Mutational analysis of an antibody Fv designed against ribosomal protein bS6

The target was small ribosomal subunit protein bS6.

Target sequence (residues cited without a prefix): MRTYETVLIWNSSLSEAELKAETGKVQQIVTDGDAELLGLDDWGRRQLAYPISKENEGVYHIVHWKGKTSVKDAIDKMLRINENCLRHLTLRQDRNTRMGSSNKPQAAQAGE

Starting Fv (heavy chain H: and light chain L:, each numbered sequentially): VH: QVQLQESGPGLVAPSQSLSITCTVSGFSDDSYEDNWVRQPPGKGLEWLGMIADDGSTYYNSALKSRLSISKDNSKSQVFLKMNSLHTDDTARYYCARGDLTIWIYWGQGTTLTVSS VL: DIVLTQSPASLSASVGETVTITCRASGNIDGFLAWYQQKQGKSPQLLVYSAKNLLDGVPSRFSGSGSGTQYSLKINSLQPEDFGSYYCQHHYDVPFTFGGGTKLEIK

All structures were predicted, and each effect came from comparing modelled interfaces rather than from measurement.

The first candidate carried L:Y92H in CDR-L3, where L:Tyr92 only grazed Ala49. Predicted binding was essentially unchanged, and the starting design was retained. In a shifted pose the histidine brushed Leu48 and Ala49, suggesting that neither ring contributed much.

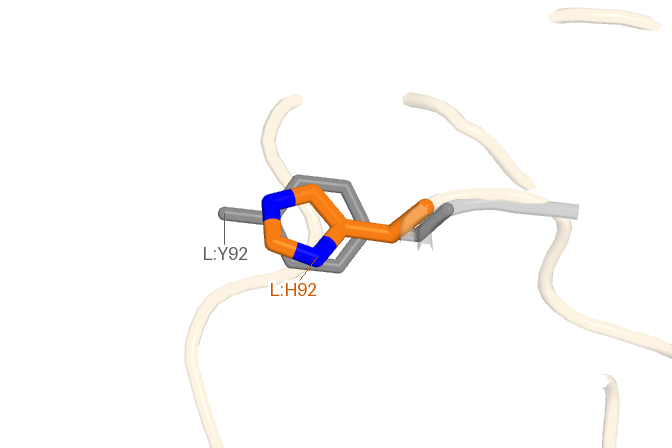
Close-up of L:Y92H, with the old side chain gray and the new one orange; target residues, blue elsewhere, are too distant to be drawn. Throughout, dashed lines are the polar contacts of just the one model drawn; only those that persist from model to model count as bonds in the text.

H:E33I replaced a CDR-H1 glutamate that hydrogen-bonded to and packed against Tyr50 and formed a salt bridge with Arg87. Predicted affinity decreased sharply. No reliable pose emerged, plausibly because isoleucine can supply neither the hydrogen bond nor the charge.

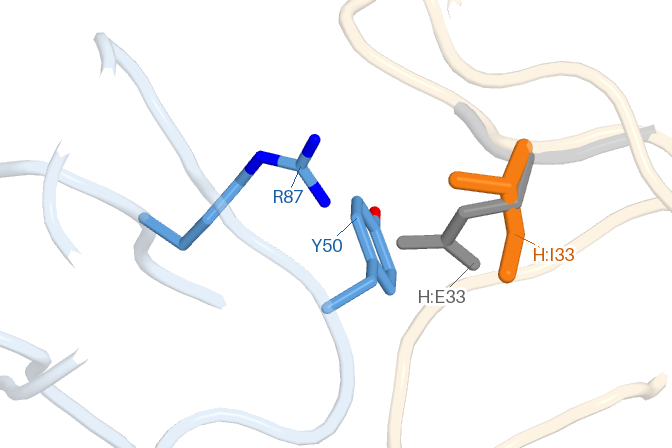
H:E33I overlaid on the earlier pose, with Tyr50 and Arg87.

The next candidate combined H:M50G, L:Y49M and L:N53W. H:Met50 in CDR-H2 had rested on Tyr50, framework residue L:Tyr49 had contacted Leu91 and hydrogen-bonded to Gln93, and L:Asn53 in CDR-L2 had skimmed Glu5 and Arg98. The candidate greatly underperformed in silico and could not be placed with confidence. Lost packing, a lost hydrogen bond or the bulk of tryptophan could each have contributed.

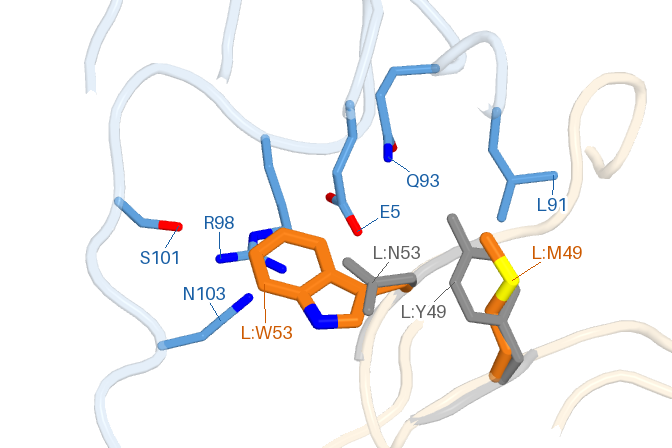
L:N53W and L:Y49M overlaid on the earlier pose, near Glu5, Leu91, Gln93 and Arg98.

H:L100W, L:D30Y and L:F32L were introduced together. H:Leu100 in CDR-H3 had nestled among Val7, Ile9, Arg87 and Leu89. In CDR-L1, L:Asp30 had formed a salt bridge with Arg46, and L:Phe32 had lain against Trp43, Arg46 and Tyr60. Predicted binding was strongly reduced, with no dependable pose. Tryptophan may have crowded the leucine's site while the light chain gave up a charge pair and an aromatic surface, but these effects were not separated.

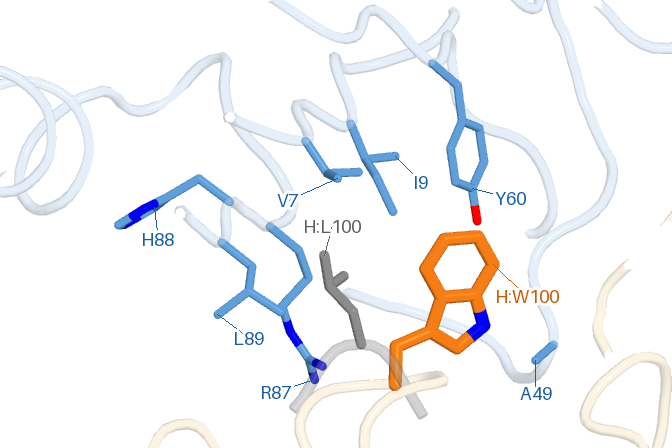
H:L100W overlaid on the earlier pose, among Val7, Ile9, Arg87 and Leu89.

L:N53R changed only the asparagine that skimmed Glu5 and Arg98. Predicted affinity increased, making this the best design so far. The arginine formed salt bridges with Glu5 and Asp41, and a shift in pose brought L:Ser50 against Trp43. A long, positive side chain appeared to suit this acidic patch, even though L:Asp56 moved near the like-charged Asp94.

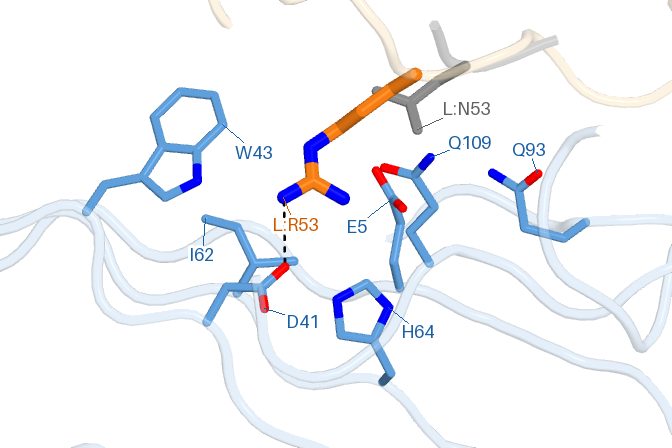
L:N53R with Glu5, Asp41 and Trp43.

With L:Arg53 carried forward, H:M50V, H:L100D and L:H91K altered the methionine on Tyr50, the leucine among Val7, Ile9, Arg87 and Leu89, and a CDR-L3 histidine that grazed Ala49. A large decrease in predicted affinity followed, and the position of the Fv was uncertain. Placing a carboxylate among nonpolar side chains was probably costly, although the other mutations could have shared the blame.

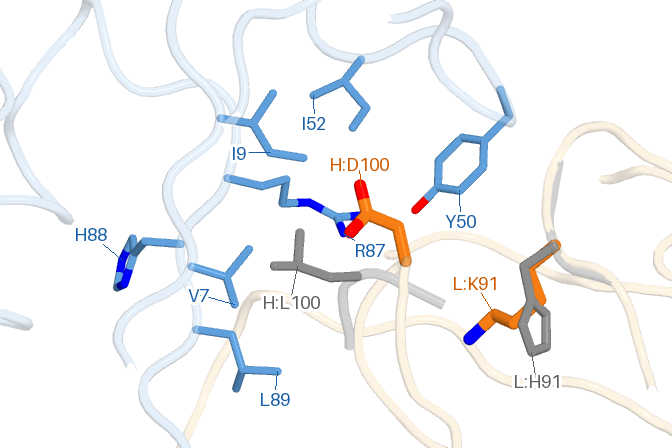
H:L100D and L:H91K overlaid on the earlier pose, near Val7, Ile9, Tyr50, Arg87 and Leu89.

H:G55D replaced a CDR-H2 glycine that had no consistent contact with the target. Predicted binding stayed about the same, and the mutation was not kept. The aspartate also found no lasting partner, so the position probably lay outside the interface.

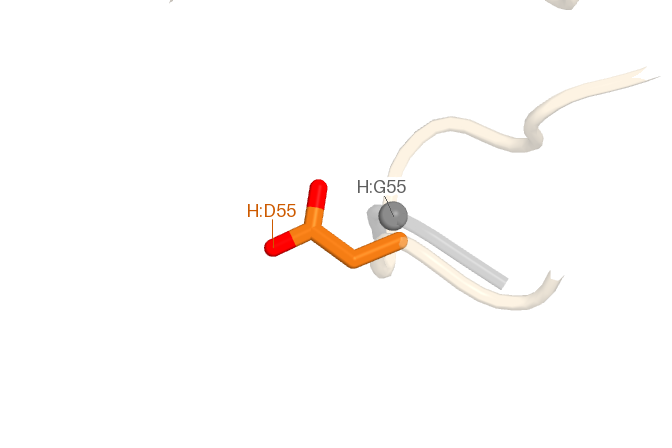
H:G55D, with no target residue near enough to be drawn.

H:I102W enlarged a CDR-H3 residue that lightly touched Leu89 and Leu91. This candidate underperformed in silico. The tryptophan packed against Val7, Leu89 and Leu91, but the pose shifted and H:Leu100 lost Val7 and Leu89. The salt bridge to Arg80 also passed from H:Asp30 to H:Asp29. The large ring seemed to win its contacts at the expense of existing ones.

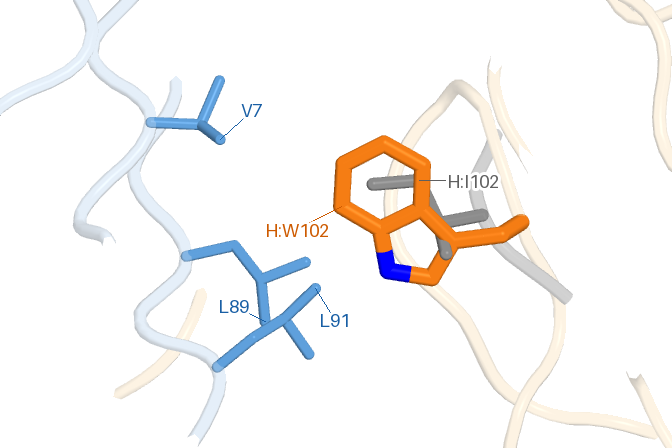
H:I102W with Val7, Leu89 and Leu91.

H:Y58Q and H:I102V changed a CDR-H2 tyrosine that lay against Tyr50 and the same isoleucine near Leu89 and Leu91. Predicted affinity fell steeply. The glutamine still contacted Tyr50 and the valine met Leu89, while L:Ser50 lost Trp43 in the shifted pose. An amide may have been a poor substitute for an aromatic ring, though neither mutation was tested alone.

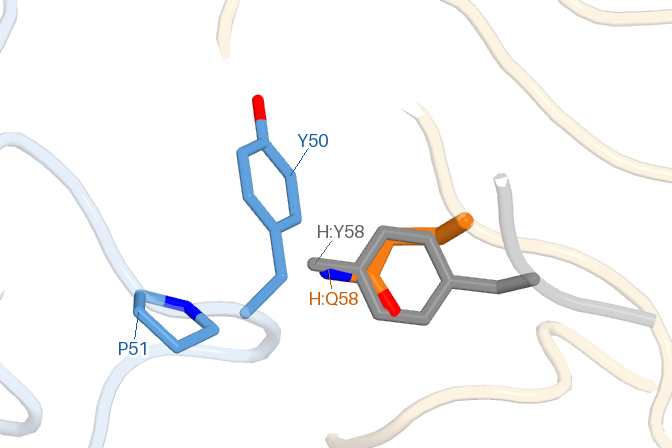
H:Y58Q with Tyr50 and Pro51.

H:E33Y was paired with L:D93F, replacing the glutamate that engaged Tyr50 and Arg87 and a CDR-L3 aspartate that brushed Ala49. Predicted binding was greatly reduced, and no trustworthy pose was found. As with H:E33I, loss of the carboxylate was a likely cause, although a contribution from L:Phe93 could not be excluded.

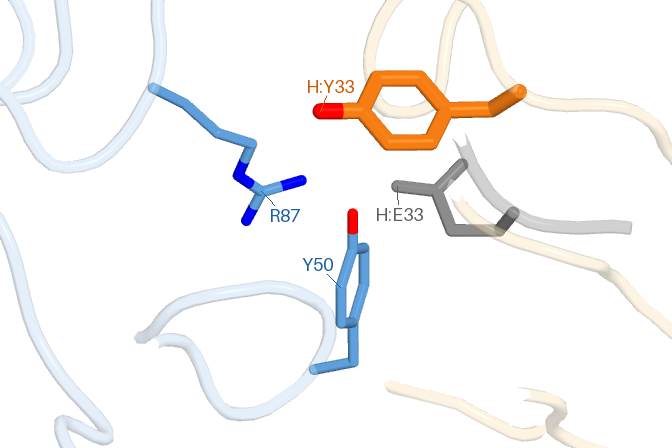
H:E33Y with Tyr50 and Arg87.

L:Y92M and L:V94F both lay in CDR-L3, where the tyrosine now skimmed Gln47, Leu48 and Ala49 and the valine grazed Ala49. The pair underperformed in silico by a wide margin. The phenylalanine reached Tyr50 and the methionine only brushed Ala49, but L:Phe32 lost Tyr60 and L:Ser50 lost Trp43. Added bulk beside Tyr50 may have shifted the light chain away from these contacts.

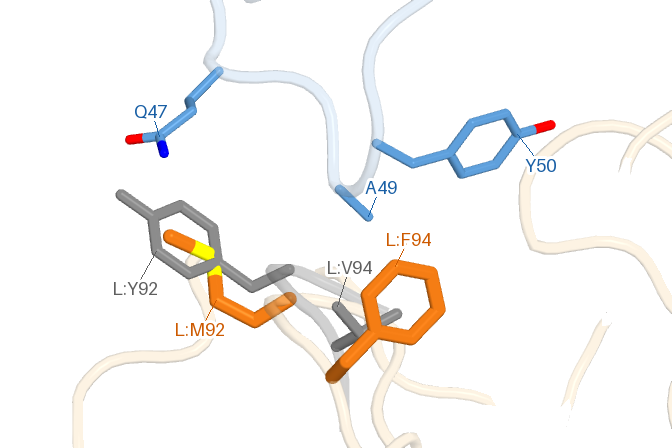
L:V94F and L:Y92M with Gln47, Ala49 and Tyr50.

Another candidate carried L:Y49M, L:L54F and L:H91L. L:Tyr49 had hydrogen-bonded to Glu5 and Gln93 and rested on Leu91, while L:Leu54 in CDR-L2 and L:His91 had made glancing contact with Gln93 and Ala49, respectively. Predicted affinity held roughly steady, and none was retained. L:Met49 kept Leu91 without the hydrogen bonds, L:Leu91 still grazed Ala49, and L:Arg53 lost Asp41. L:Phe54 packed against Arg95, and new backbone hydrogen bonds formed to Gln93 and Arg95, so gains and losses may have cancelled.

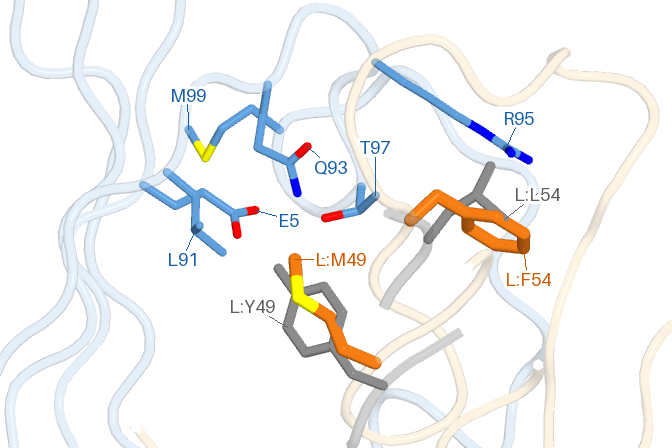
L:Y49M and L:L54F with Glu5, Leu91, Gln93 and Arg95.

H:S31W, H:A52W and H:L100V replaced a CDR-H1 serine on Arg87, a CDR-H2 alanine on Tyr50, and the leucine among Val7, Ile9, Arg87 and Leu89. Predicted binding was much reduced. The Fv adopted a different pose, with H:Trp52 against Val7 and Leu89 and H:Trp31 just reaching Arg46, while H:Val100 kept Ile9, Arg87 and Leu89. The earlier arrangement probably lacked room for tryptophan at one or both of the small positions.

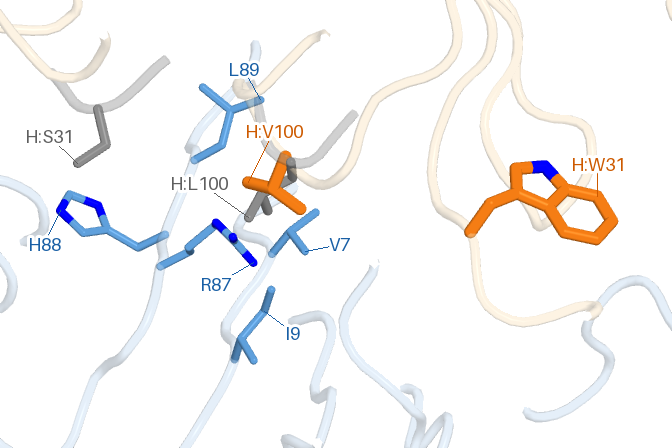
H:L100V and H:S31W with Val7, Ile9, Arg87, His88 and Leu89.

L:G31I, L:Y92H and L:D93A were combined next. The CDR-L1 glycine had made no regular contact, the tyrosine had skimmed Gln47 to Ala49, and the aspartate had brushed Ala49. The candidate outperformed its parent in silico and became the best design so far. L:Ile31 packed against Trp43 and L:His92 against Gln47, while L:Ala93 stayed peripheral. The shifted pose lost a backbone hydrogen bond between L:Asp30 and Arg46 and the salt bridge between L:Arg53 and Asp41. Because L:Y92H had been neutral in the starting design, new hydrophobic contact with Trp43 was a plausible explanation, but it was not isolated.

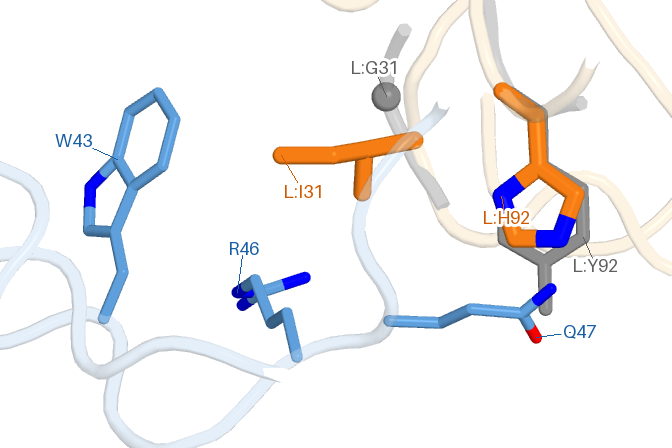
L:Y92H and L:G31I with Trp43, Arg46 and Gln47.

On this background, H:Y58L replaced only the tyrosine that lay against Tyr50. Predicted affinity dropped markedly, and the complex could not be modelled with confidence. Together with the earlier glutamine candidate, this suggested that the site needed the reach and flat ring of tyrosine, and that hydrophobicity alone was insufficient.

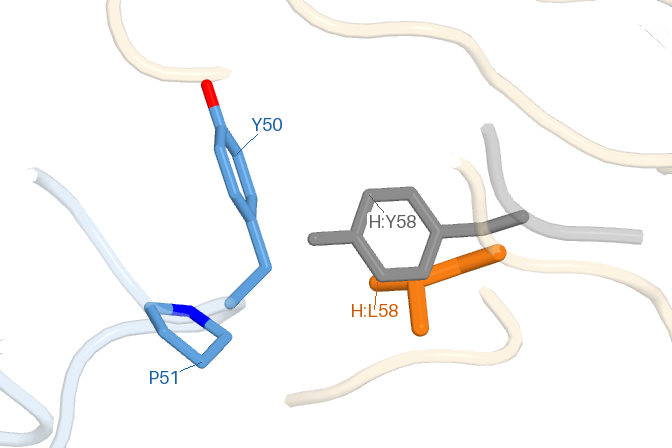
H:Y58L with Tyr50 and Pro51.

H:S31Y enlarged the serine that contacted Arg87. There was no appreciable change in predicted binding, so serine was kept. The tyrosine covered both Arg87 and His88, and L:Arg53 regained Asp41 as the pose shifted. The contacts did not explain the lack of improvement.

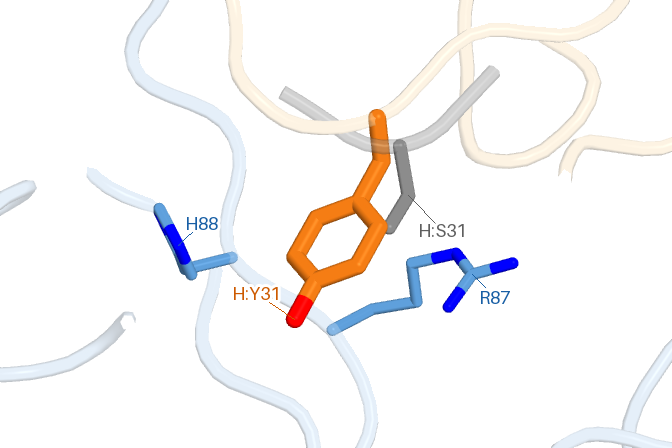
H:S31Y with Arg87 and His88.

H:S31H and H:D99A changed the same serine and a CDR-H3 aspartate that rested on Leu89. Predicted binding was improved, and both mutations entered the best design so far. The new residues kept the same partners, but a shift in pose added salt bridges from H:Asp29 to Lys72 and from H:Asp53 to Arg87, plus a hydrogen bond from H:Asp30 to His88. These bonds and the removal of a charge beside nonpolar Leu89 may have helped, although neither mutation could be credited alone.

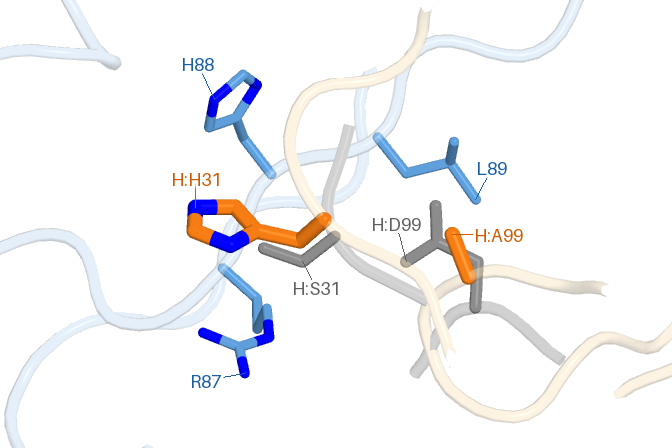
H:D99A and H:S31H with Arg87, His88 and Leu89.

H:D29Y and H:A52P replaced the CDR-H1 aspartate paired with Lys72 and the alanine on Tyr50. The candidate roughly matched its parent in silico and was not adopted. H:Tyr29 settled against Leu89, H:Pro52 kept Tyr50 and H:Thr101 gained Ala49. This packing may have offset the loss of the salt bridges at H:Asp29 and H:Asp53.

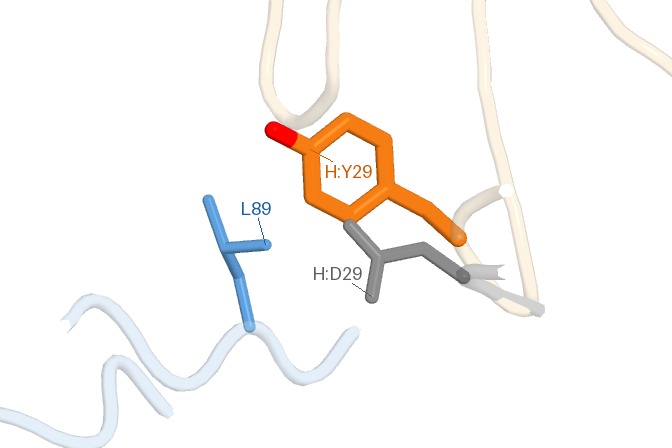
H:D29Y with Leu89, with the earlier binder overlaid on the new pose.

The overall best design carried H:S31H, H:D99A, L:G31I, L:N53R, L:Y92H and L:D93A. It far outperformed the starting design in silico, and its interface was predicted with confidence.

Final Fv: VH: QVQLQESGPGLVAPSQSLSITCTVSGFSDDHYEDNWVRQPPGKGLEWLGMIADDGSTYYNSALKSRLSISKDNSKSQVFLKMNSLHTDDTARYYCARGALTIWIYWGQGTTLTVSS VL: DIVLTQSPASLSASVGETVTITCRASGNIDIFLAWYQQKQGKSPQLLVYSAKRLLDGVPSRFSGSGSGTQYSLKINSLQPEDFGSYYCQHHHAVPFTFGGGTKLEIK

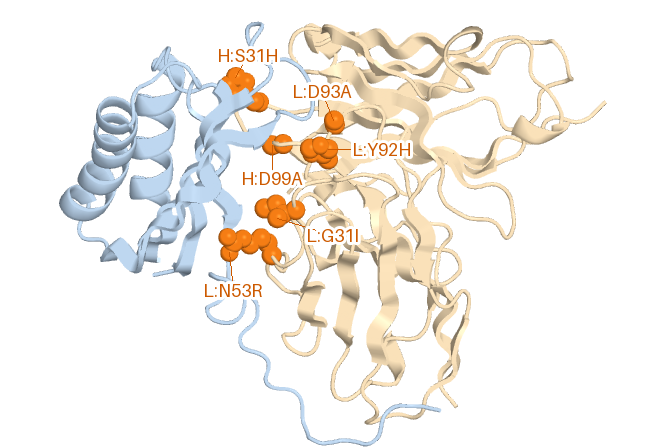
The whole final complex, with the target pale blue, the binder pale orange and the side chains that differ from the start as orange spheres.

Overall, the predictions favored a heavy chain that enclosed Tyr50 and filled the hydrophobic patch of Val7, Ile9 and Leu89. Single mutations gave the clearest support for the hydrogen-bonding carboxylate of H:Glu33 and the aromatic ring of H:Tyr58, which surrounded Tyr50 along with H:Met50, H:Thr101 and a compact residue such as H:Ala52. Combined mutations pointed, less certainly, to a medium-sized aliphatic side chain at H:Leu100 and a small, uncharged one at H:Ala99. In the light chain, nonpolar L:Ile31 and aromatic L:Phe32 covered Trp43, Arg46 and Tyr60.

Around this core, the predictions favored complementary charge: L:Arg53 toward Glu5 and Asp41, and aspartates facing Arg46, Lys72, Arg80, Arg87 and Arg92. They disfavored candidates that replaced H:Glu33, H:Tyr58 or H:Leu100, and those in which a large ring at H:Ala52, H:Ile102 or L:Val94 gained contacts while established packing was lost.